The target is the Mettl21d protein from Neoptera.

Target sequence: MESGIFTRIFEVETREKSLTLYQQQVGDVSCVVWDAALVLAKYLDHLCQVEGFGDKWLEEKKVLELGAGTGCVGMTAACLGAHVVMTDLESTMPILRKNISMNEEQWRDSGTARAEVLDWESNLDLDFSPDIVLLADCVYYQKSIHPLLNTLEHLCRSSPTTLAILCQEERDTPGQIPVWKEFLVNLMSKFHLEYIPLEKQHPRYSCEDIHLIHLKPLDP

Starting nanobody, numbered sequentially like the target rather than by an antibody scheme: EVQLVESGGGLVQPGGSLRLSCAASGFTFSHYALSWVRQAPGKGLEWVATIRSRLGTTDYVDSVKGRFTISRDNAKKSLYLQMNSLRAEDTAVYYCAAQLGGHFVYDSDDYYRGQGTLVTVSS

Folding the sequences together gives this model.
């Protein structure tokens, strides 16, 4: 039974494209679209209208997404002309691949997208040198903090021009506060963080408690 | 103590309307995603709609899109479900639910749920 399957329409405004995002109420948290994914995806599209980035800022870029979930962010990048690899755990592949397949025509003439399994804790063979690394709401389990940081550092040091954009909802529950704090402390020891203020984000898809951060590795 | 109290259920004819309410207490209401779930006689739980805490975006099960509207009032700590164009298939006990995960995952034990309010749609 497809009980628990539901859809959301997501607009890539600058390209006049619409994504139909398939979500699953039963199963892993990666099977639904989270607010941080919406914020990041709208931010990528918004940057097409920002001086210094411009309408074609993602065209022909090699983009790797960590923790892609339903693929909202990665598919948006593909609509904007990027060549995207969306990664997540094996358990996420059914919903992620369904979304890619069902929306493929939206980027067929501009970008590309595919899904690959990547487990931060065991799959460290990253033979990929992206221009852009994207991650939304990836900070969730304490045990994943250091594997994620190692993955980020490896990818961002693969080229001096690699840009990482992290989007994370700061949750105020006792279980999540220490996870975010520990991640942030360790992130700051390895990266320079540029927080993007709300006035530089999408005017409607932005929120004080959802952080958008550009990352650059600190010098060794 | 967390409490969620649903109201507004009743008997209504097909094509009619009802407005459900949920009064919440015992948690920081504005920080939780809120959902309506329902259970028809002899069936399992079915998620109906969610309204998110941060962006206020909404999601609906396909069978109610265009007919049902979820809304929240953070000042009154209340969740609402406006149900229009009701059908016999909408007959169920409707529950208000709160979950920090941003959505309702009914196999999880980390959400709060009320005792429900019965909606009966019958000629």
């Amino acid at each position: 039974m497809e009980s628990g399957i539901f859809t959301r329409i997501f607009e890539v405004e600058t390209r006049e494209k619409s994504l139909t995002l398939y979500q699953q109420q039963v199963g892993d948290v990666s099977c639904v679209v989270w607010d941080a994914a919406l914020v990041l995806a709208k931010y990528l599209d918004h940057l097409c209208q920002v001086e210094g980035f411009g309408d074609k800022w993602l065209e022909e870029k090699k983009v790797l997404e960590l923790g892609a979930g339903t693929g909202c962010v990665g598919m948006t990048a593909a609509c904007l002309g990027a060549h995207v690899v969306m990664t997540d755990l094996e358990s996420t592949m059914p919903i992620l691949r369904k979304n890619i397949s069902m929306n493929e025509e939206q980027w067929r003439d501009s970008g590309t997208a595919r899904a690959e399994v990547l487990d931060w804790e065991s799959n460290l063979d990253l033979d990929f040198s992206p221009d852009i690394v994207l991650l939304a709401d990836c900070v969730y389990y304490q045990k994943s903090i250091h594997p994620l940081l190692n993955t980020l550092e490896h990818l961002c040091r693969s080229s001096p021009t690699t840009l990482a954009i992290l989007c994370q909802e700061e949750r105020d529950t006792p279980g999540q506060i220490p996870v975010w704090k520990e991640f942030l402390v360790n992130l700051m020891s390895k990266f320079h963080l540029e927080y993007i203020p709300l006035e530089k984000q999408h005017p409607r898809y932005s929120c004080e408690d959802i952080h958008l951060i550009h990352l650059k590795p600190l010098d060794p | 103590e967390v409490q969620l109290v649903e109201s507004g259920g009743g008997l209504v004819q097909p094509g009619g309307s009802l407005r459900l309410s949920c009064a919440a207490s015992g948690f920081t209401f504005s920080h939780y995603a809120l959902s309506w779930v329902r259970q028809a006689p002899g069936k399992g739980l079915e998620w109906v709609a969610t309204i998110r805490s941060r962006l206020g975006t909404t999601d609906y099960v396909d069978s109610v899109k265009g007919r049902f509207t979820i809304s929240r009032d953070n000042a009154k700590k209340s969740l609402y479900l406006q149900m229009n164009s009701l059908r016999a298939e909408d007959t169920a006990v409707y529950y208000c639910a709160a979950q920090l995960g941003g959505h309702f995952v009914y196999d999880s034990d980390d959400y709060y749920r009320g005792q429900g309010t019965l909606v009966t749609v019958s000629s």

Every structure and binding outcome here is a computed prediction, with no laboratory measurement behind it.

Trial 1 puts D59G and V105Y on the binder, and predicted affinity falls far below that of the reference, the best design so far, which at this point is the starting nanobody. Binder D59, in CDR2, rests against target F6 and forms a salt bridge with target R8, while V105, in CDR3, only grazes target Q25 and G27. The variant has no reliable pose. Glycine cannot make the salt bridge, which is a plausible cost, but the bulky tyrosine may also contribute.

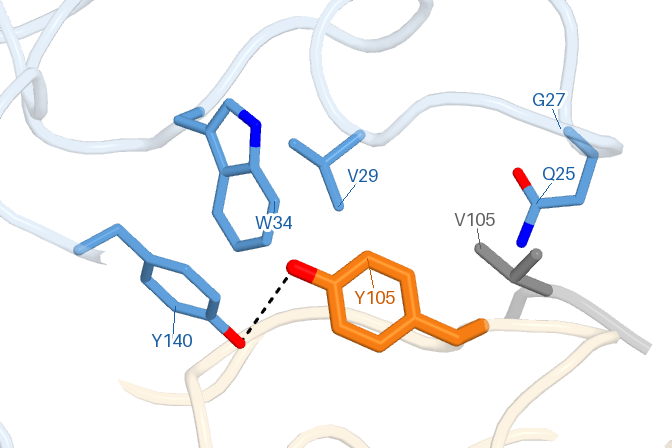
V105Y near target Q25, G27 and W34, with the old side chain gray, the new one orange and target residues blue. Dashes in these pictures mark polar contacts in a single prediction; only those that persist from model to model count as bonds in the text.

Trial 2 brings L100S and F104T, which hurt predicted binding. In the reference, binder L100 lies against target T173, and F104 hydrogen-bonds to target Q25 through its backbone. Both swaps trade a hydrophobic CDR3 side chain for a smaller, polar one. Lost packing could explain the result, though the variant's placement is uncertain and neither swap is tested alone.

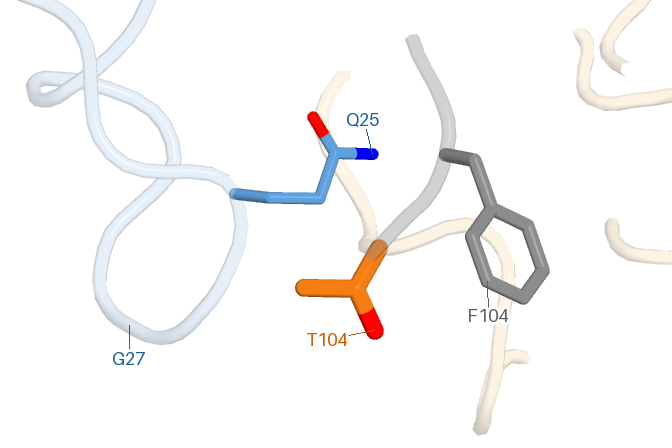
F104T overlaid on the reference pose, beside target Q25 and G27.

As a result of G102T in trial 3, computed affinity decreases. Binder G102 sits in CDR3, just brushing target W34. Threonine branches close to the backbone and carries a hydroxyl, so its shape or polarity may sit badly beside that aromatic ring. No dependable model of the complex is available to check this.

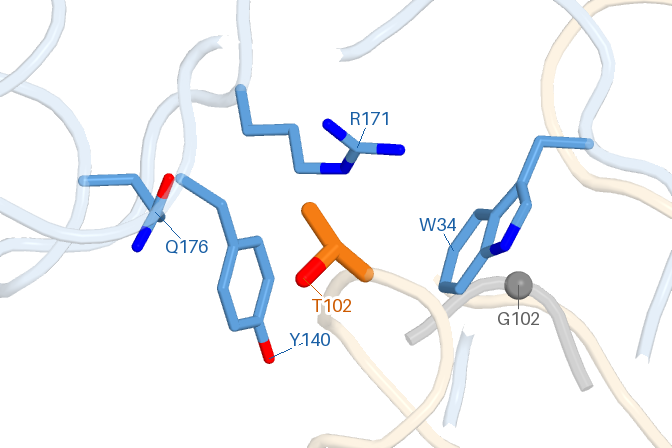
G102T overlaid on the reference pose, with target W34, Y140 and R171.

Trial 4 places R52D and F104M on the binder; modelled affinity drops steeply relative to the reference. Binder R52, in CDR2, forms a salt bridge with target D35 and a hydrogen bond to the backbone of target V33, although it also lies near the positive charge of target R8. An aspartate here would probably repel D35. The variant cannot be placed with confidence, and the methionine's share of the loss is unknown.

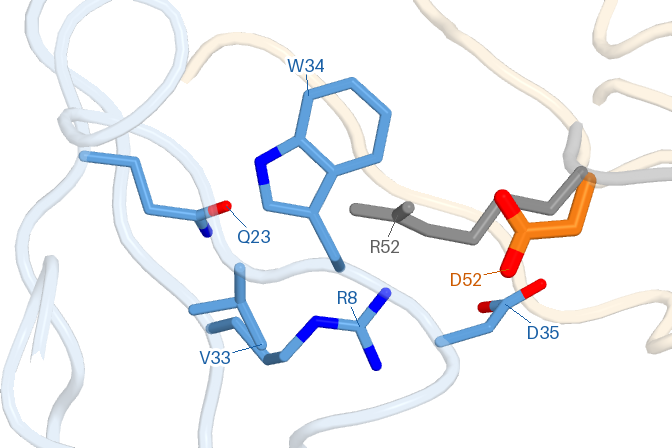
R52D overlaid on the reference pose, among target R8, V33 and D35.

Consider R54M, in trial 5. It badly hurts predicted binding. Binder R54, in CDR2, forms salt bridges with target E169 and D209, hydrogen-bonds to the backbone of E170, and lies along C207 and I210. Methionine keeps a long, flexible chain but has neither the charge nor the hydrogen-bond donors, and no convincing pose emerges. Because the swap stands alone, it suggests that this acidic patch depends on arginine's charged tip.

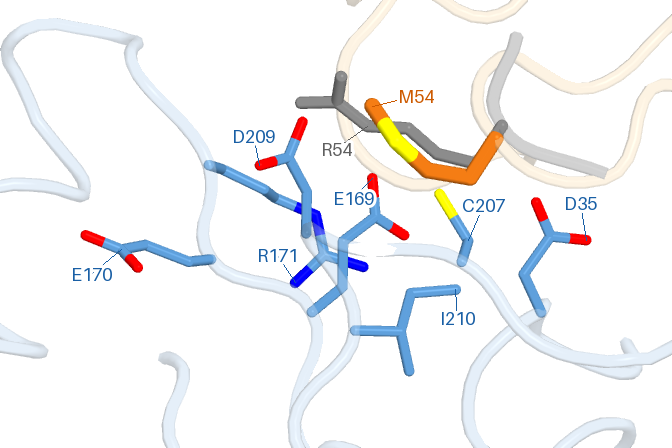
R54M with target E169, E170 and D209.

With R52Y and L55D in trial 6, expected affinity decreases sharply. Binder L55, also in CDR2, nestles against target D35, L38, V39 and Y205. Aspartate would bring a negative charge into that largely hydrophobic site, next to another acid, while tyrosine replaces binder R52 with a bulky ring. Either could be responsible, and the variant's contacts are too uncertain to decide.

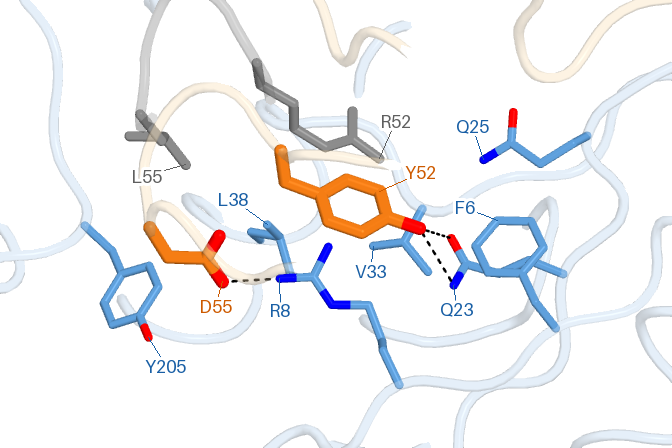
R52Y and L55D with target R8, V33, L38 and Y205.

Trial 7 puts F104Q and V105L on the binder; predicted affinity roughly matches the reference, which is retained. The pose shifts, leaving Q104 just within reach of target Y141 and L105 without a steady partner. Binder A33 and Q99 gain packing against target W34, while binder R54 and H103 lose their hydrogen bonds to target E170 and Q25, respectively. The gains and losses may cancel, and neither original side chain appears indispensable.

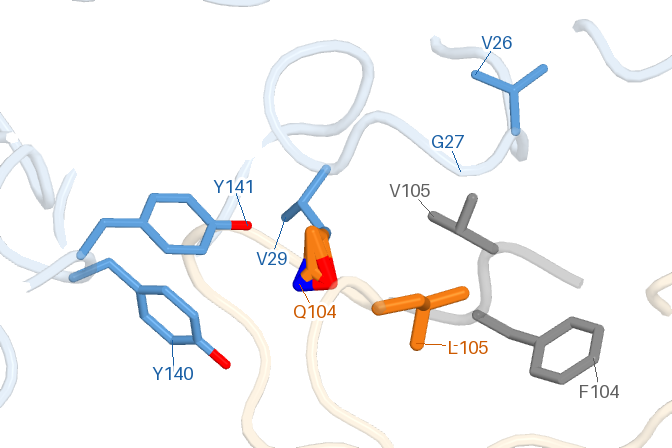
F104Q and V105L near target V26, Y140 and Y141, with the reference binder overlaid on the new pose.

Trial 8 pairs R54Y with T57Q, and modelled binding suffers greatly. Tyrosine cannot reproduce the salt bridges from binder R54 to target E169 and D209. Glutamine also lengthens the side chain at CDR2 position 57, where threonine hydrogen-bonds to target R8. There is no trustworthy pose, but the result agrees with R54M: losing the arginine may be enough.

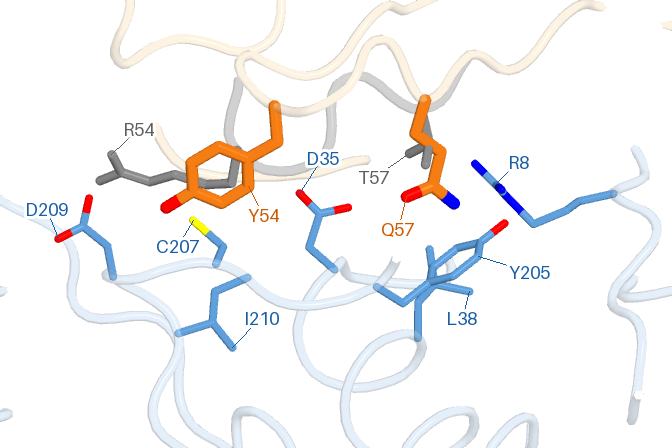
R54Y and T57Q overlaid on the reference pose, with target R8, C207 and D209.

Following T58D and V105L in trial 9, computed affinity falls a long way. Binder T58, in CDR2, only skims target R8, and V105 has similarly light contact with target Q25 and G27. V105L is tolerated alongside F104Q in trial 7, which casts some suspicion on the aspartate. Still, these faint contacts do not explain so large a loss, and the variant's pose is unresolved.

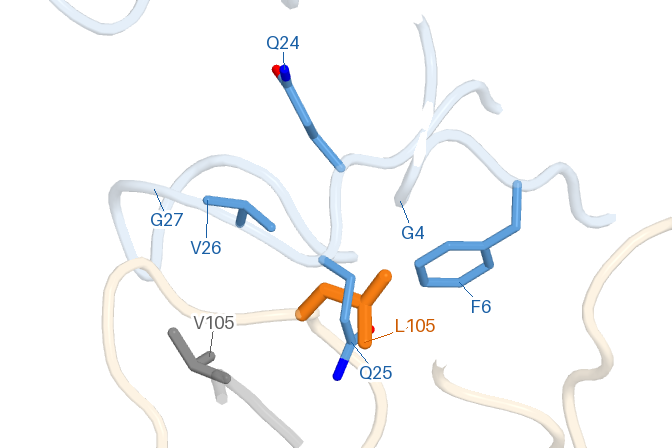
V105L overlaid on the reference pose, near target Q25, V26 and G27.

Trial 10 makes the single swap L55N, and predicted affinity is far lower than the reference's. Asparagine is close to leucine in size, but its amide needs hydrogen-bond partners to offset the cost of leaving water. The hydrophobic surface of target L38, V39 and Y205 probably offers too few. Although the complex cannot be modelled reliably, this isolated swap marks binder position 55 as sensitive.

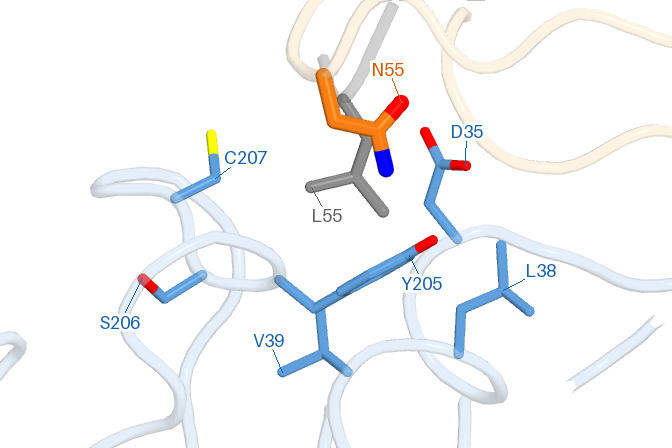
L55N overlaid on the reference pose, facing target L38, V39 and Y205.

Take R52L and L55F, in trial 11. They severely hurt expected binding. Leucine at binder position 52 offers no polar group to target D35, and phenylalanine at 55 is broader and more rigid than the leucine it replaces. Hydrophobicity alone may not satisfy the site around target L38 and Y205, but without a clear pose the two effects cannot be separated.

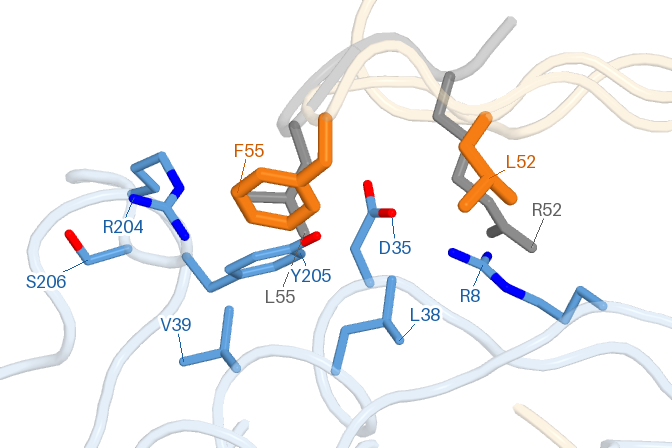
R52L and L55F with target D35, L38, V39 and Y205.

As a result of S30R and H31S in trial 12, predicted affinity increases, and this variant becomes the reference. In CDR1, binder S30 has no stable target contact, whereas R30 forms salt bridges with target D172 and D209. The smaller S31 keeps the hydrogen bond that histidine makes to D172. Elsewhere, binder L100 loses its packing on target T173, and H103 its hydrogen bond to target Q25. Extra positive charge at the acidic patch is a likely benefit, though the swaps are only tested together.

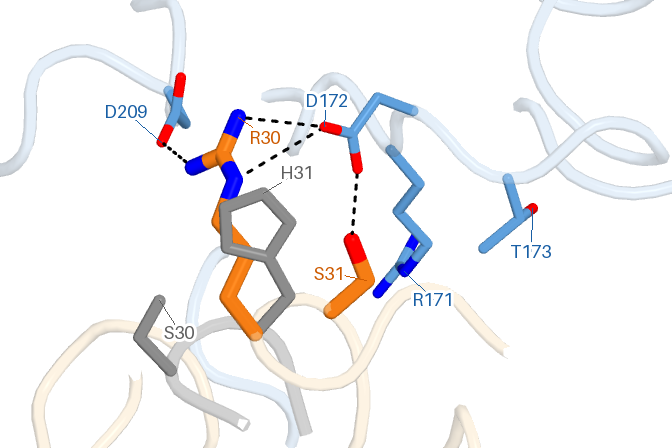
S30R and H31S beside target D172, T173 and D209.

Trial 13 adds L55Y and F104Y to this new reference; computed affinity is greatly reduced. Binder L55 still fits against target L38, V39 and Y205, with its backbone hydrogen-bonded to D35, while F104 makes only glancing contact with target Q25. The variant finds no well-defined pose. Crowding by a ring at position 55 would fit both this result and trial 11, although neither isolates it.

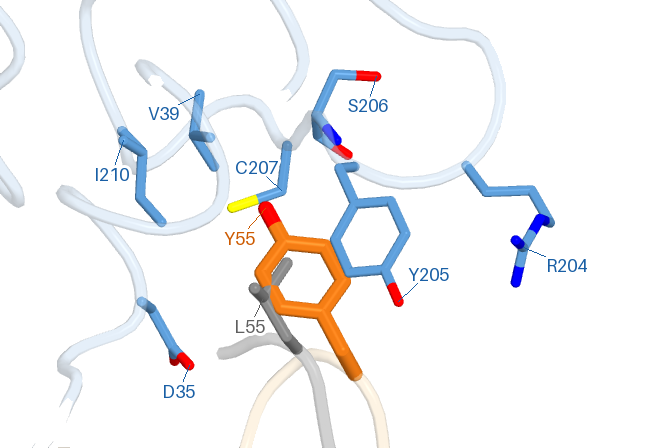
L55Y with target D35, V39 and Y205.

Trial 14 tests G101L, which leaves predicted binding about the same. Binder G101, in CDR3, hardly reaches target W34, while leucine packs against both W34 and Y140. Binder L100 also gains contact with target R171, but V105 and Y106 lose their packing and backbone hydrogen bond, respectively, with target Q25. What one part of the loop gains, another seems to give up. The swap is not kept.

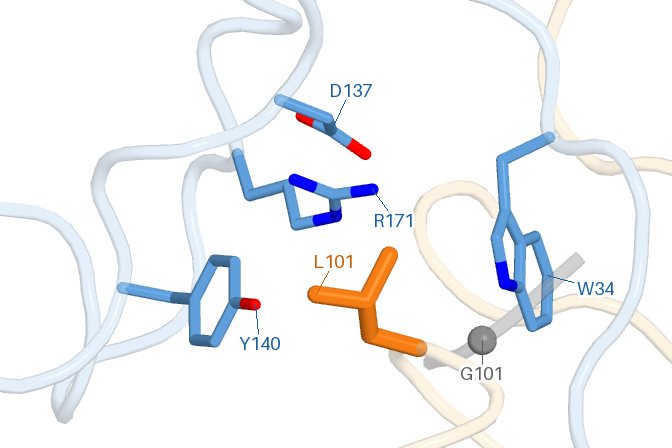
G101L beside target W34, Y140 and R171.

With R52S in trial 15, modelled affinity rises, and the swap joins S30R and H31S in the reference. Arginine's salt bridge to target D35 is gone, as are its hydrogen bonds to target Q23 and V33. Serine, however, hydrogen-bonds to D35 without holding a positive charge near target R8. Binder D110 also gains a hydrogen bond to target Y140. A small, neutral donor probably suits this spot between opposite charges, a description that fits none of the aspartate, tyrosine or leucine tried earlier in pairs.

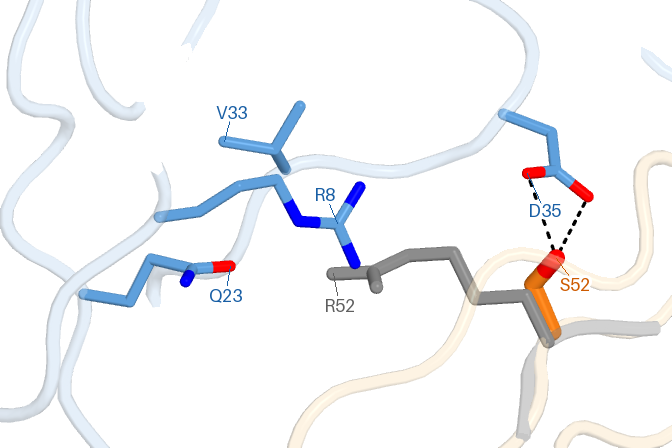
R52S among target R8, Q23, V33 and D35.

Trial 16 puts L55V and L100W on the binder; predicted affinity ends up far below the reference. The shorter V55 keeps its contacts with target D35 and Y205 but no longer reaches L38 or V39. Binder L100 lies against target Y140 in the reference, and tryptophan preserves that contact while adding R171. Binder D110 loses its hydrogen bond to Y140. An underfilled site at position 55 is a reasonable explanation, though the tryptophan may carry its own cost.

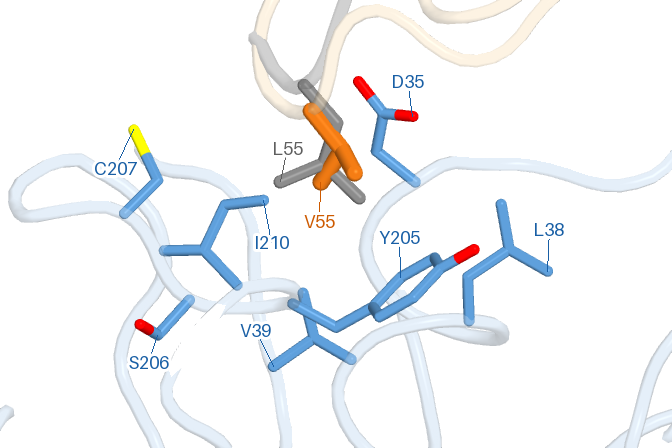
L55V facing target D35, L38, V39 and Y205.

Trial 17 combines G101L and G102P. They help predicted binding, and both are kept. Where the binder's glycines make only faint contact, L101 now packs against target Y140, Y141 and R171, and P102 against W34 and Y140. The backbone of binder L100 gains a hydrogen bond to target R171, while D110 loses its bond to Y140. Proline may both stiffen the loop and offer the aromatic rings a compact, nonpolar face, unlike the threonine of trial 3. G101L alone changes little in trial 14, but that reference lacks R52S and proline is never tested alone, so the credit belongs to the pair.

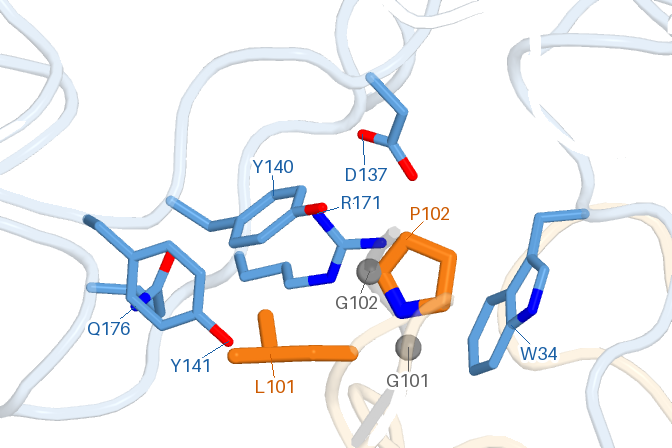
G101L and G102P with target W34, Y140, Y141 and R171.

The best design overall carries S30R, H31S, R52S, G101L and G102P. It is predicted to bind far better than the starting nanobody, and its interface is modelled with confidence.

Final sequence: EVQLVESGGGLVQPGGSLRLSCAASGFTFRSYALSWVRQAPGKGLEWVATISSRLGTTDYVDSVKGRFTISRDNAKKSLYLQMNSLRAEDTAVYYCAAQLLPHFVYDSDDYYRGQGTLVTVSS

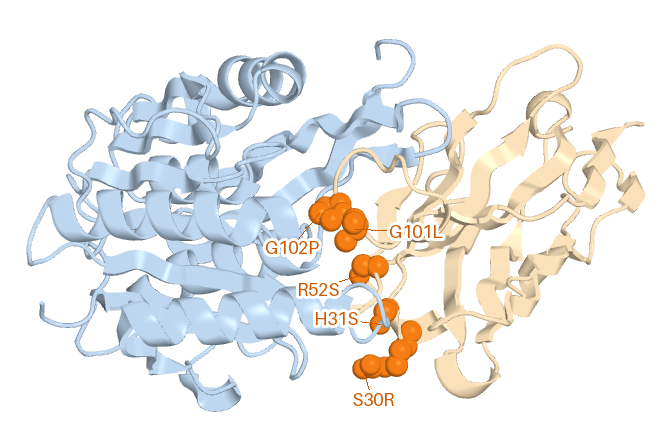
The whole final complex, with the target pale blue, the binder pale orange and the side chains that differ from the start as orange spheres.

Taken together, the predictions favor positive charge facing the target's acidic patch of E169, D172 and D209. Binder R30 and R54 supply it, supported by hydrogen bonds from S31 and S53. Between target D35 and R8, they favor a small, neutral hydrogen-bond donor, serine, at binder position 52. Against target L38, V39 and Y205 they favor leucine at position 55, where every variant with a polar, charged, shorter or aromatic replacement fares far worse, although only asparagine is tested alone.

In CDR3, the preference is for nonpolar packing, with binder L101 and P102 together covering target W34, Y140 and Y141, and L100 lying against target R171 and T173. The final model also pairs binder D59 with target R8, and uses the framework residues W47 against target F6 and R113 against target D28, though no trial isolates their value. Binder positions 104 and 105 appear to tolerate some change.

The predictions argue against removing the charge at binder position 54, disturbing the leucine at 55, or placing threonine at 102. More tentatively, since the evidence comes from paired swaps, they disfavor aspartate at 52 or 58 and the loss of aspartate at 59.